# Fitting a nanobody to the loops and strands of a histidine phosphatase family protein

A loop tyrosine, able both to hydrogen-bond and to offer its ring for packing, marked this site on a histidine phosphatase family protein from an Alphaproteobacteria bacterium. Beside it ran a largely nonpolar stretch of loop and strand. The binder was a 126-residue nanobody.

Target sequence: MIIPLKPFYFIRHGETDWNRRNLIMGSQDIPLNEVGFSQAHEASSILANEGFGVIISSPRIRAKQTAEVISKKTNKMILFEEGLAEITWGEAEGQPPDPTKSIFNDADRPPGAETFSAFQGRVVEAIRAVLLREKIPLIVSHGGVFKALTYYLGYQDLRSSNCTPYLFKPPSEFSRLWLVCPLCQKG

Starting nanobody: EVQLVESGGGLVQAGDSLRLSCTASGRIPRDSISAWFRQAPGKEREFVSVIQWLGGATDYADSVRGRFSISADSAKNTVYLQMNSLKPEDTAVYYCAVARLRGDPDEPIEDKIDHWGQGTQVTVSS

Folding the sequences together gives this model.
Amino acid sequence: MIIPLKPFYFIRHGETDWNRRNLIMGSQDIPLNEVGFSQAHEASSILANEGFGVIISSPRIRAKQTAEVISKKTNKMILFEEGLAEITWGEAEGQPPDPTKSIFNDADRPPGAETFSAFQGRVVEAIRAVLLREKIPLIVSHGGVFKALTYYLGYQDLRSSNCTPYLFKPPSEFSRLWLVCPLCQKG
Amino acid sequence: EVQLVESGGGLVQAGDSLRLSCTASGRIPRDSISAWFRQAPGKEREFVSVIQWLGGATDYADSVRGRFSISADSAKNTVYLQMNSLKPEDTAVYYCAVARLRGDPDEPIEDKIDHWGQGTQVTVSS
Repeated sequence: MIIPLKPFYFIRHGETDWNRRNLIMGSQDIPLNEVGFSQAHEASSILANEGFGVIISSPRIRAKQTAEVISKKTNKMILFEEGLAEITWGEAEGQPPDPTKSIFNDADRPPGAETFSAFQGRVVEAIRAVLLREKIPLIVSHGGVFKALTYYLGYQDLRSSNCTPYLFKPPSEFSRLWLVCPLCQKG
Repeated sequence: EVQLVESGGGLVQAGDSLRLSCTASGRIPRDSISAWFRQAPGKEREFVSVIQWLGGATDYADSVRGRFSISADSAKNTVYLQMNSLKPEDTAVYYCAVARLRGDPDEPIEDKIDHWGQGTQVTVSS
């Protein structure tokens, strides 16, 4: 199914200690660290005047905590969407990433991990379902989800830093390109 | 205030290549696109190509796909259009355009072109 041609916002959760230590989290439910909360507060200020009406969060605690900071600043309700959970990494969880392997290559996935193709399928379906029921959501999720979504939209390997908010704009009448626009603090 | 200056236009023969450049007077924000449009005599301005500065994603009008290539050099604040296998139908004034992606999420990007260049003529003879 094609993602509805509607704008939405996206933010990757704030930093955790496993981000700092460069360890794979996947399904492990690691909370934000102090830097992560500070990042979420900064992001909430950037997002305060943006045009979303609801926050749709991954169920992982790091995403929930990020969403809660934003919700408090913006007074927007949080709803949870299971399909927005991070790609599972199986036996590689808790280990450093292997730089010779690609998340996009199903043959590179460690034992017990979901394939990229299955992961991307559930992410695209989750985004589709959210956009069918919500006018303009803010999605709070993960780096793998951002990669899967942007790869589906035609980007090769776009990465998100922790708590960088994005506006996704649907294709215009002259181009088929979804536009992925980072937001920054206004001067 | 950003100003855009196109260069690289000229007269060439069918089958030739030409590279257009568009240099911005200031830094183009990462939340921007750059685009090329063209206008032949007596015709409406039409889309040619677009690049998003973040991530380098590109798209092309069907009439030029496979022959033209857009690229960007952020260090030089410059966007290029490499035009190969030129045809007489490619004869037009080519315009560089920049748009910020910020603002109302429902607003179409084509209504928000912030800056246009003055244009550079490309003429392709038989």

Every structure and effect on binding described here came from computation, not experiment. Numbering is sequential along each chain and follows no antibody scheme. All swaps were in the binder, and each mutant was built on the running best, initially the starting nanobody.

## CDR2 and CDR3 along the nonpolar stretch

The first mutant paired S34→T, at a CDR1 position with no lasting target contact, with Q52→L in CDR2. Q52 had rested against the target's Y155 and hydrogen-bonded to it and to the V180 backbone. The prediction: a far worse binder. No reliable pose emerged. Leucine cannot make those hydrogen bonds, but the two swaps' effects could not be separated.

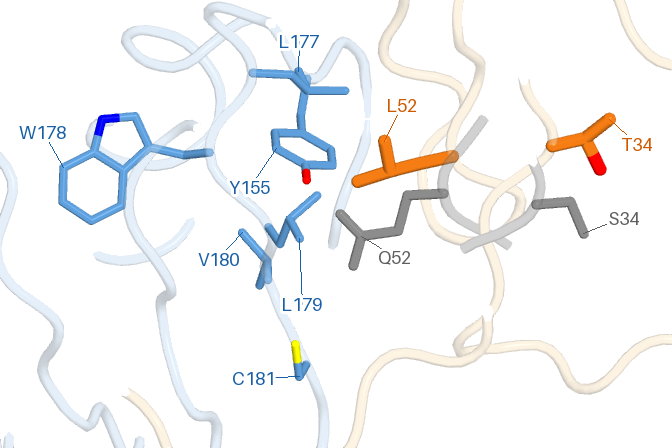
Q52→L and S34→T near target Y155, L177 and V180, with old side chains gray, new ones orange and target residues blue. In every panel, a dashed line is a polar contact in that particular model; the description keeps to bonds found in a majority of the models.

Next came L54→I and I109→L. L54 had leaned on the target's L158 and P182, and I109 on its L179. Predicted engagement of the target waned, and the mutant could not be placed with confidence. Both swaps preserved size and hydrophobicity, so side-chain shape probably mattered in at least one place.

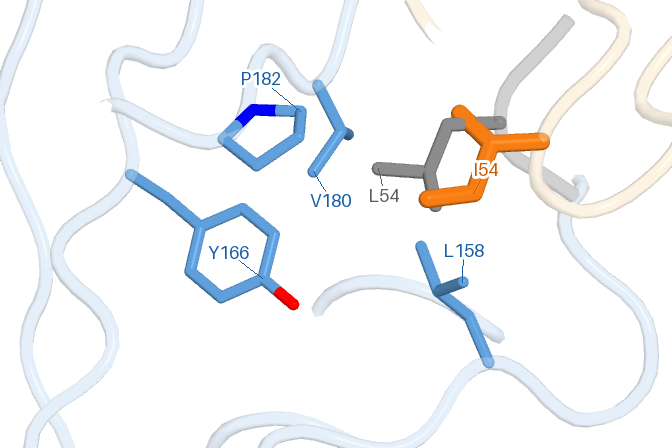
L54→I beside target L158 and P182.

A57→D changed an alanine lying against target Y155, while L101→P changed a leucine covering target L179 and C181. The modelled interaction was greatly weakened, leaving no dependable structure. A charge beside the ring could have been costly, as could proline's constraint on the CDR3 backbone.

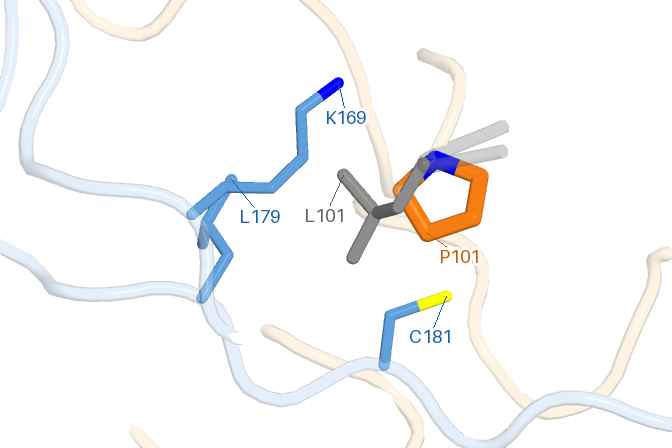
L101→P, overlaid on the earlier pose, near target K169, L179 and C181.

## The rim around target L158, K169 and F174

D106→A and E110→Q removed two acidic groups from CDR3. D106 had no regular partner, whereas E110 lay against target F174, near the similarly charged E173. Next to the running best, this mutant was predicted to bind about equally well, and it was not kept. Neither new residue held a steady contact, so relief from repulsion may have offset the lost packing.

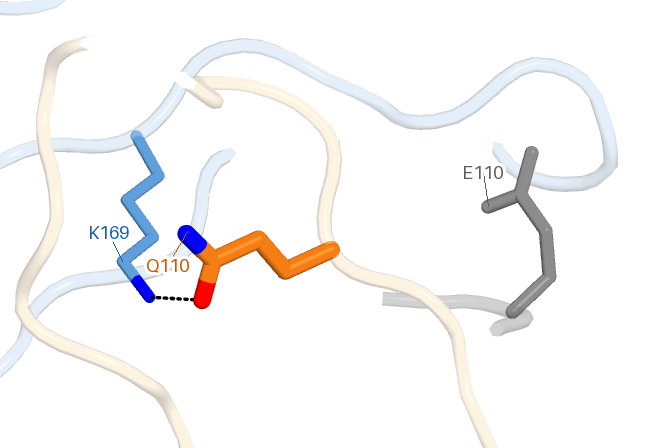
E110→Q near target K169, with the old binder overlaid on the new pose.

G55→V enlarged a glycine that only grazed target L158, and L101→R put a charge where leucine had met target L179 and C181. The computed result: a much poorer binder. Its placement was uncertain. Arginine may have suited the nonpolar strand badly, or valine may have strained CDR2.

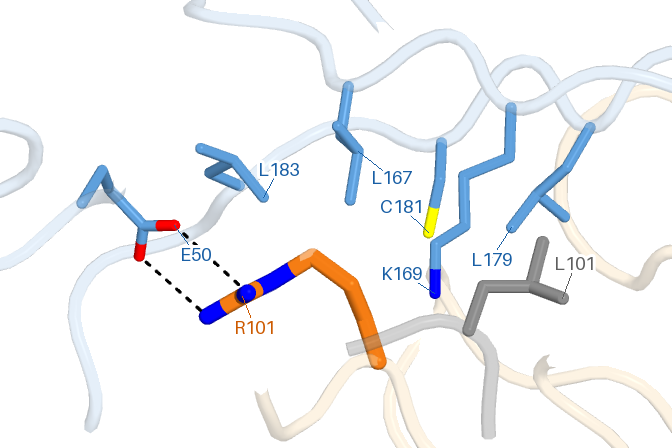
L101→R among target K169, L179, C181 and L183.

G55→D altered the same glycine by target L158, this time with E110→Y at the contact with target F174. Modelled engagement fell sharply, and no convincing pose was found. Since E110 had already proved replaceable, suspicion fell on losing the glycine, though tyrosine's bulk remained a possible cause.

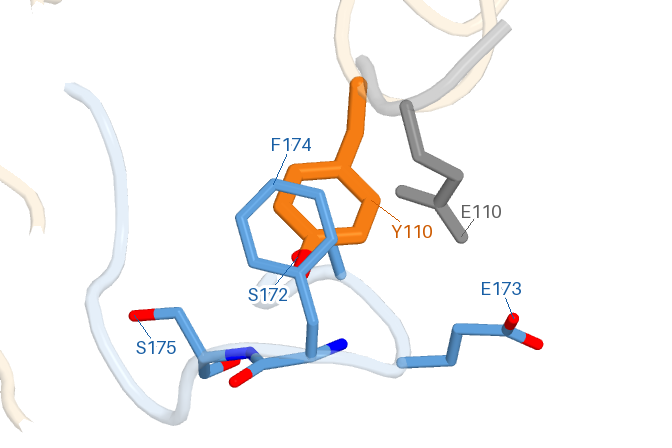
E110→Y, overlaid on the earlier pose, beside target S172, E173 and F174.

L54→N made the contact with target L158 and P182 polar, while G103→Y added a ring where glycine had brushed target L167. The predicted interaction was severely weakened. Without a trustworthy structure, lost nonpolar packing and crowding in CDR3 were both plausible explanations.

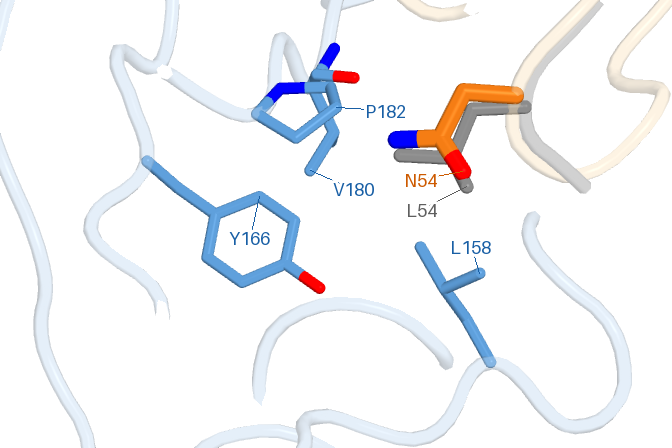
L54→N, overlaid on the earlier pose, near target L158, V180 and P182.

L54→I returned at the contact with target L158 and P182, now alongside D104→N, whose aspartate had scarcely reached target K169. This mutant was expected to bind about as well as the running best, which stayed in place. I54 kept L158 but lost P182, and the N104 backbone hydrogen-bonded to K169. Isoleucine thus seemed tolerable here, pointing to I109→L in the second mutant, unless D104→N had masked a cost.

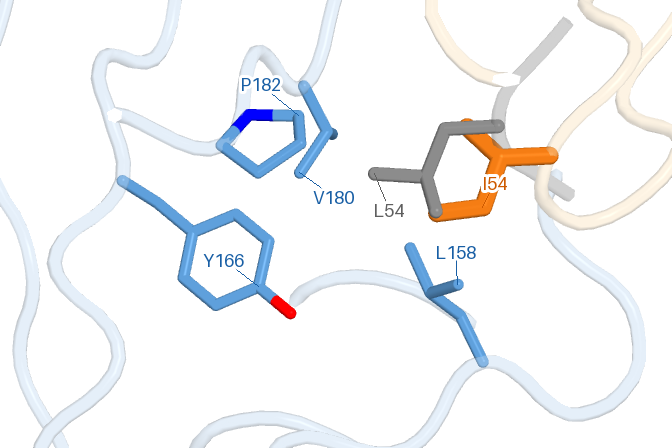
L54→I with target L158, Y166, V180 and P182.

## Around target Y155 and L167

Q52→I replaced the glutamine bonded to target Y155 and V180, and G103→A added a methyl group at the faint contact with target L167. The prediction: a better binder, which became the running best.

I52 packed against target Y155 and L177, and A103 reached target L183. Elsewhere, the binder's R102 gained a backbone hydrogen bond to target K169, while I109 lost its hold on target L179. Nonpolar packing may have repaid the lost hydrogen bonds, although neither swap was tested alone. The earlier loss with leucine at 52 might then have reflected its different branching, or the accompanying S34→T.

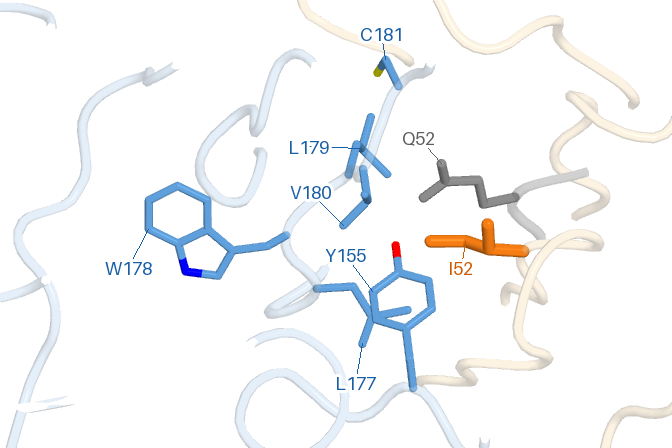
Q52→I beside target Y155, L177 and V180.

On this new background, G55→V was combined with P105→V. G55 now shared a backbone-to-backbone hydrogen bond with target Q156, and P105 sat on target L167. Computed engagement dropped steeply, with no credible pose. Every mutant replacing G55 had fared badly, suggesting that the loop needed glycine's backbone freedom, though each had carried another swap.

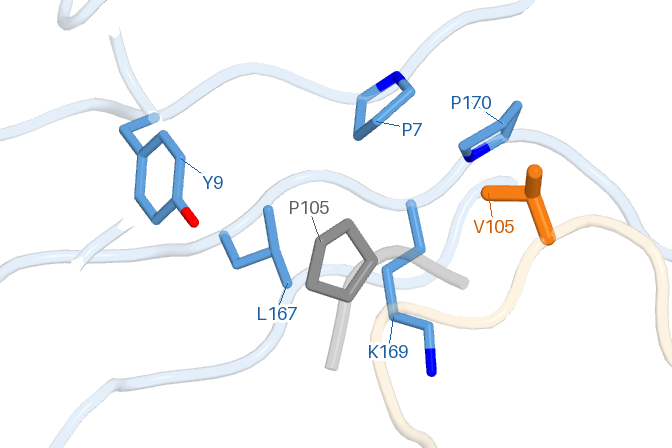
P105→V, overlaid on the earlier pose, near target P7, Y9 and L167.

A57→G removed a methyl group touching target Y155 and L177. Its companion, D59→E, lengthened an aspartate that hydrogen-bonded to target S175 and the R176 backbone while resting on L177. The modelled interaction was much weakened, and the pose was unresolved. Charge was conserved, so altered reach, lost packing or a looser loop seemed likelier causes.

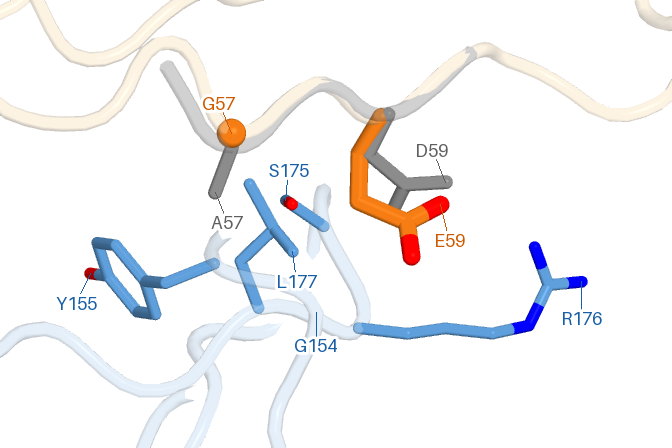
D59→E and A57→G, overlaid on the earlier pose, with target Y155, S175, R176 and L177.

G56→N gave a side chain to a glycine that skimmed target Q156, and P105→I replaced the proline on target L167. Next to the running best, this mutant was predicted to bind better, and both swaps were carried forward. N56 settled against Q156, while I105 spanned target P7, Y9 and L167. Either may have helped by covering more surface. Isoleucine reaches farther than the valine tried earlier, but that comparison was clouded by G55→V.

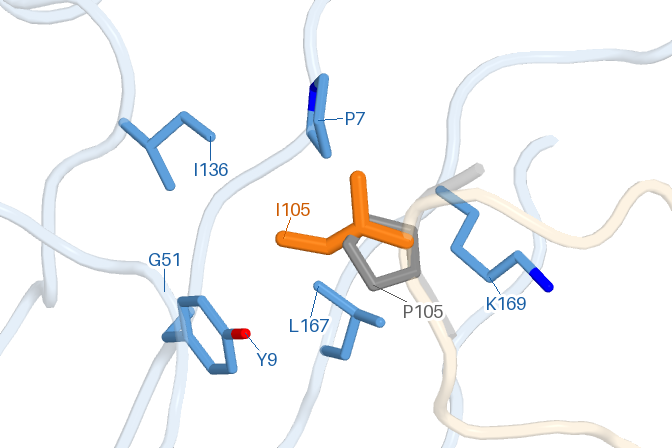
P105→I among target P7, Y9, I136 and L167.

## The target's Q156 loop and the stretch from S175 to C181

T58→R and D59→W placed large side chains next to each other. T58 had made only glancing contact with target L177, whereas D59 engaged target S175, R176 and L177. The computed result: a far worse binder, with no well-defined pose. As with glutamate at 59, disruption of aspartate's hydrogen bonds was a reasonable guess, and added bulk may have contributed.

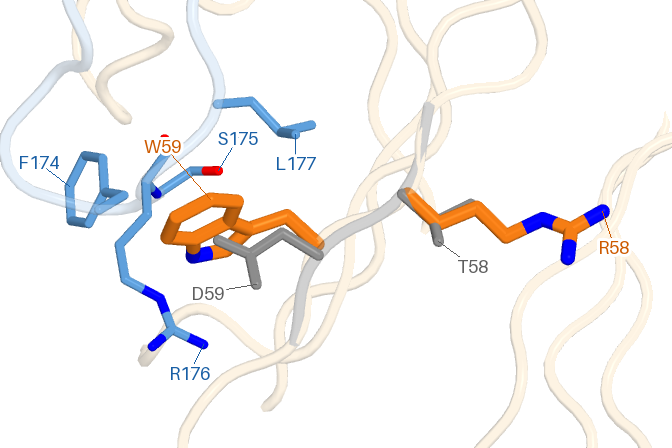
D59→W and T58→R, overlaid on the earlier pose, by target F174, S175, R176 and L177.

N56→E changed the residue lying on target Q156, and R102→G trimmed one whose backbone bonded to target K169. Predicted engagement waned greatly. E56 hardly met Q156, although G102 kept the backbone bond and the binder's E110 gained a hydrogen bond to the target's E173 backbone. Lost packing at 56 or a more flexible CDR3 could have been responsible.

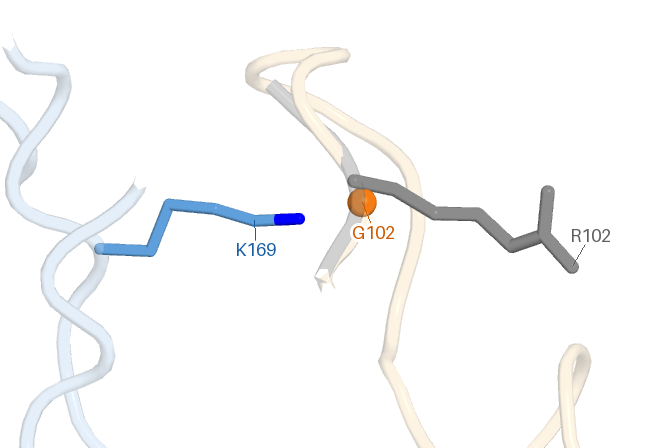
R102→G beside target K169.

I52→Q and N56→G restored two starting residues. By then I52 touched target Y155, L177 and L179, and N56 lay on target Q156. The modelled interaction was greatly weakened. Q52 recovered its original contacts and the binder's F47 picked up target S175, but G56 merely brushed Y155, and the binder's D59 lost its packing on L177. Together, I52 and N56 appeared to be worth more than glutamine's hydrogen bonds.

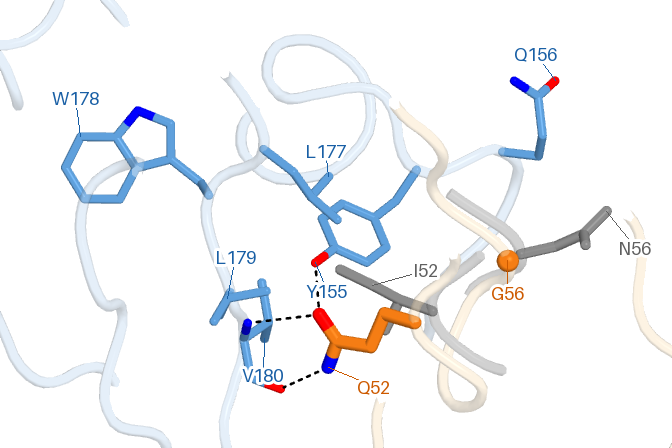
I52→Q and N56→G near target Y155, Q156, L177 and V180.

I33→L altered a CDR1 residue just within reach of target L179, and L101→Y replaced the leucine on target L179 and C181. This mutant was predicted to bind worse than the running best. Both positions kept their partners, and the binder's E110 came near the negative charge of target E173. That repulsion may have contributed, but the contacts gave no clear explanation.

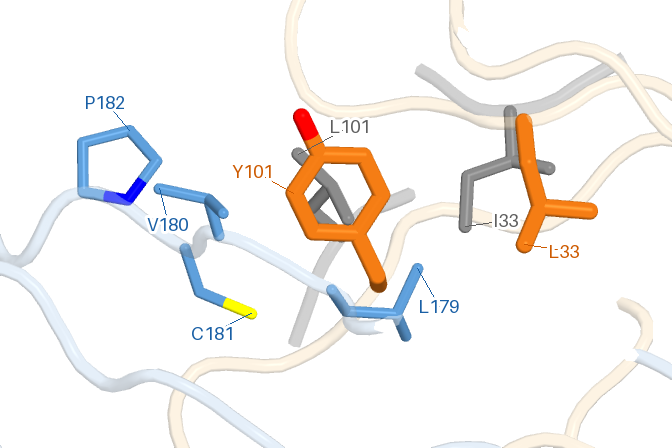
L101→Y and I33→L by target L179 and C181.

## The whole interface

The overall best design carried Q52→I, G56→N, G103→A and P105→I. It was predicted to bind far better than the starting nanobody, with moderate confidence in the modelled interface.

Final nanobody: EVQLVESGGGLVQAGDSLRLSCTASGRIPRDSISAWFRQAPGKEREFVSVIIWLGNATDYADSVRGRFSISADSAKNTVYLQMNSLKPEDTAVYYCAVARLRADIDEPIEDKIDHWGQGTQVTVSS

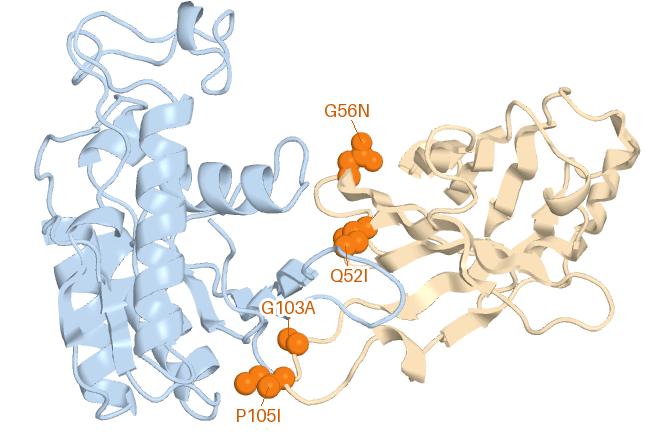
The final complex, with the target pale blue, the binder pale orange and side chains changed from the start as orange spheres.

Because swaps came in pairs, preferences at single positions remained inferences. In CDR2, the predictions favored isoleucine at 52 against target Y155, L177 and L179, together with asparagine at 56 against Q156. They also favored leucine or isoleucine at 54 by target L158, glycine at 55, a small alanine at 57, and a short aspartate at 59 bonding to target S175 and the R176 backbone.

In CDR3, they favored leucine at 101 and isoleucine at 109 over target L179, a small residue at 103, and isoleucine at 105 across target P7, Y9 and L167. The backbones of binder residues 102, 104 and 107 held target K169, while framework F47 and the more replaceable E110 met target F174.

The changes to avoid, by these predictions, were replacing G55, enlarging D59, making 54 polar, putting an acid at 56 or 57, and placing proline, arginine or tyrosine at 101. Overall, the models favored closely fitted aliphatic side chains on the target's nonpolar surface, with hydrogen bonds around its edge.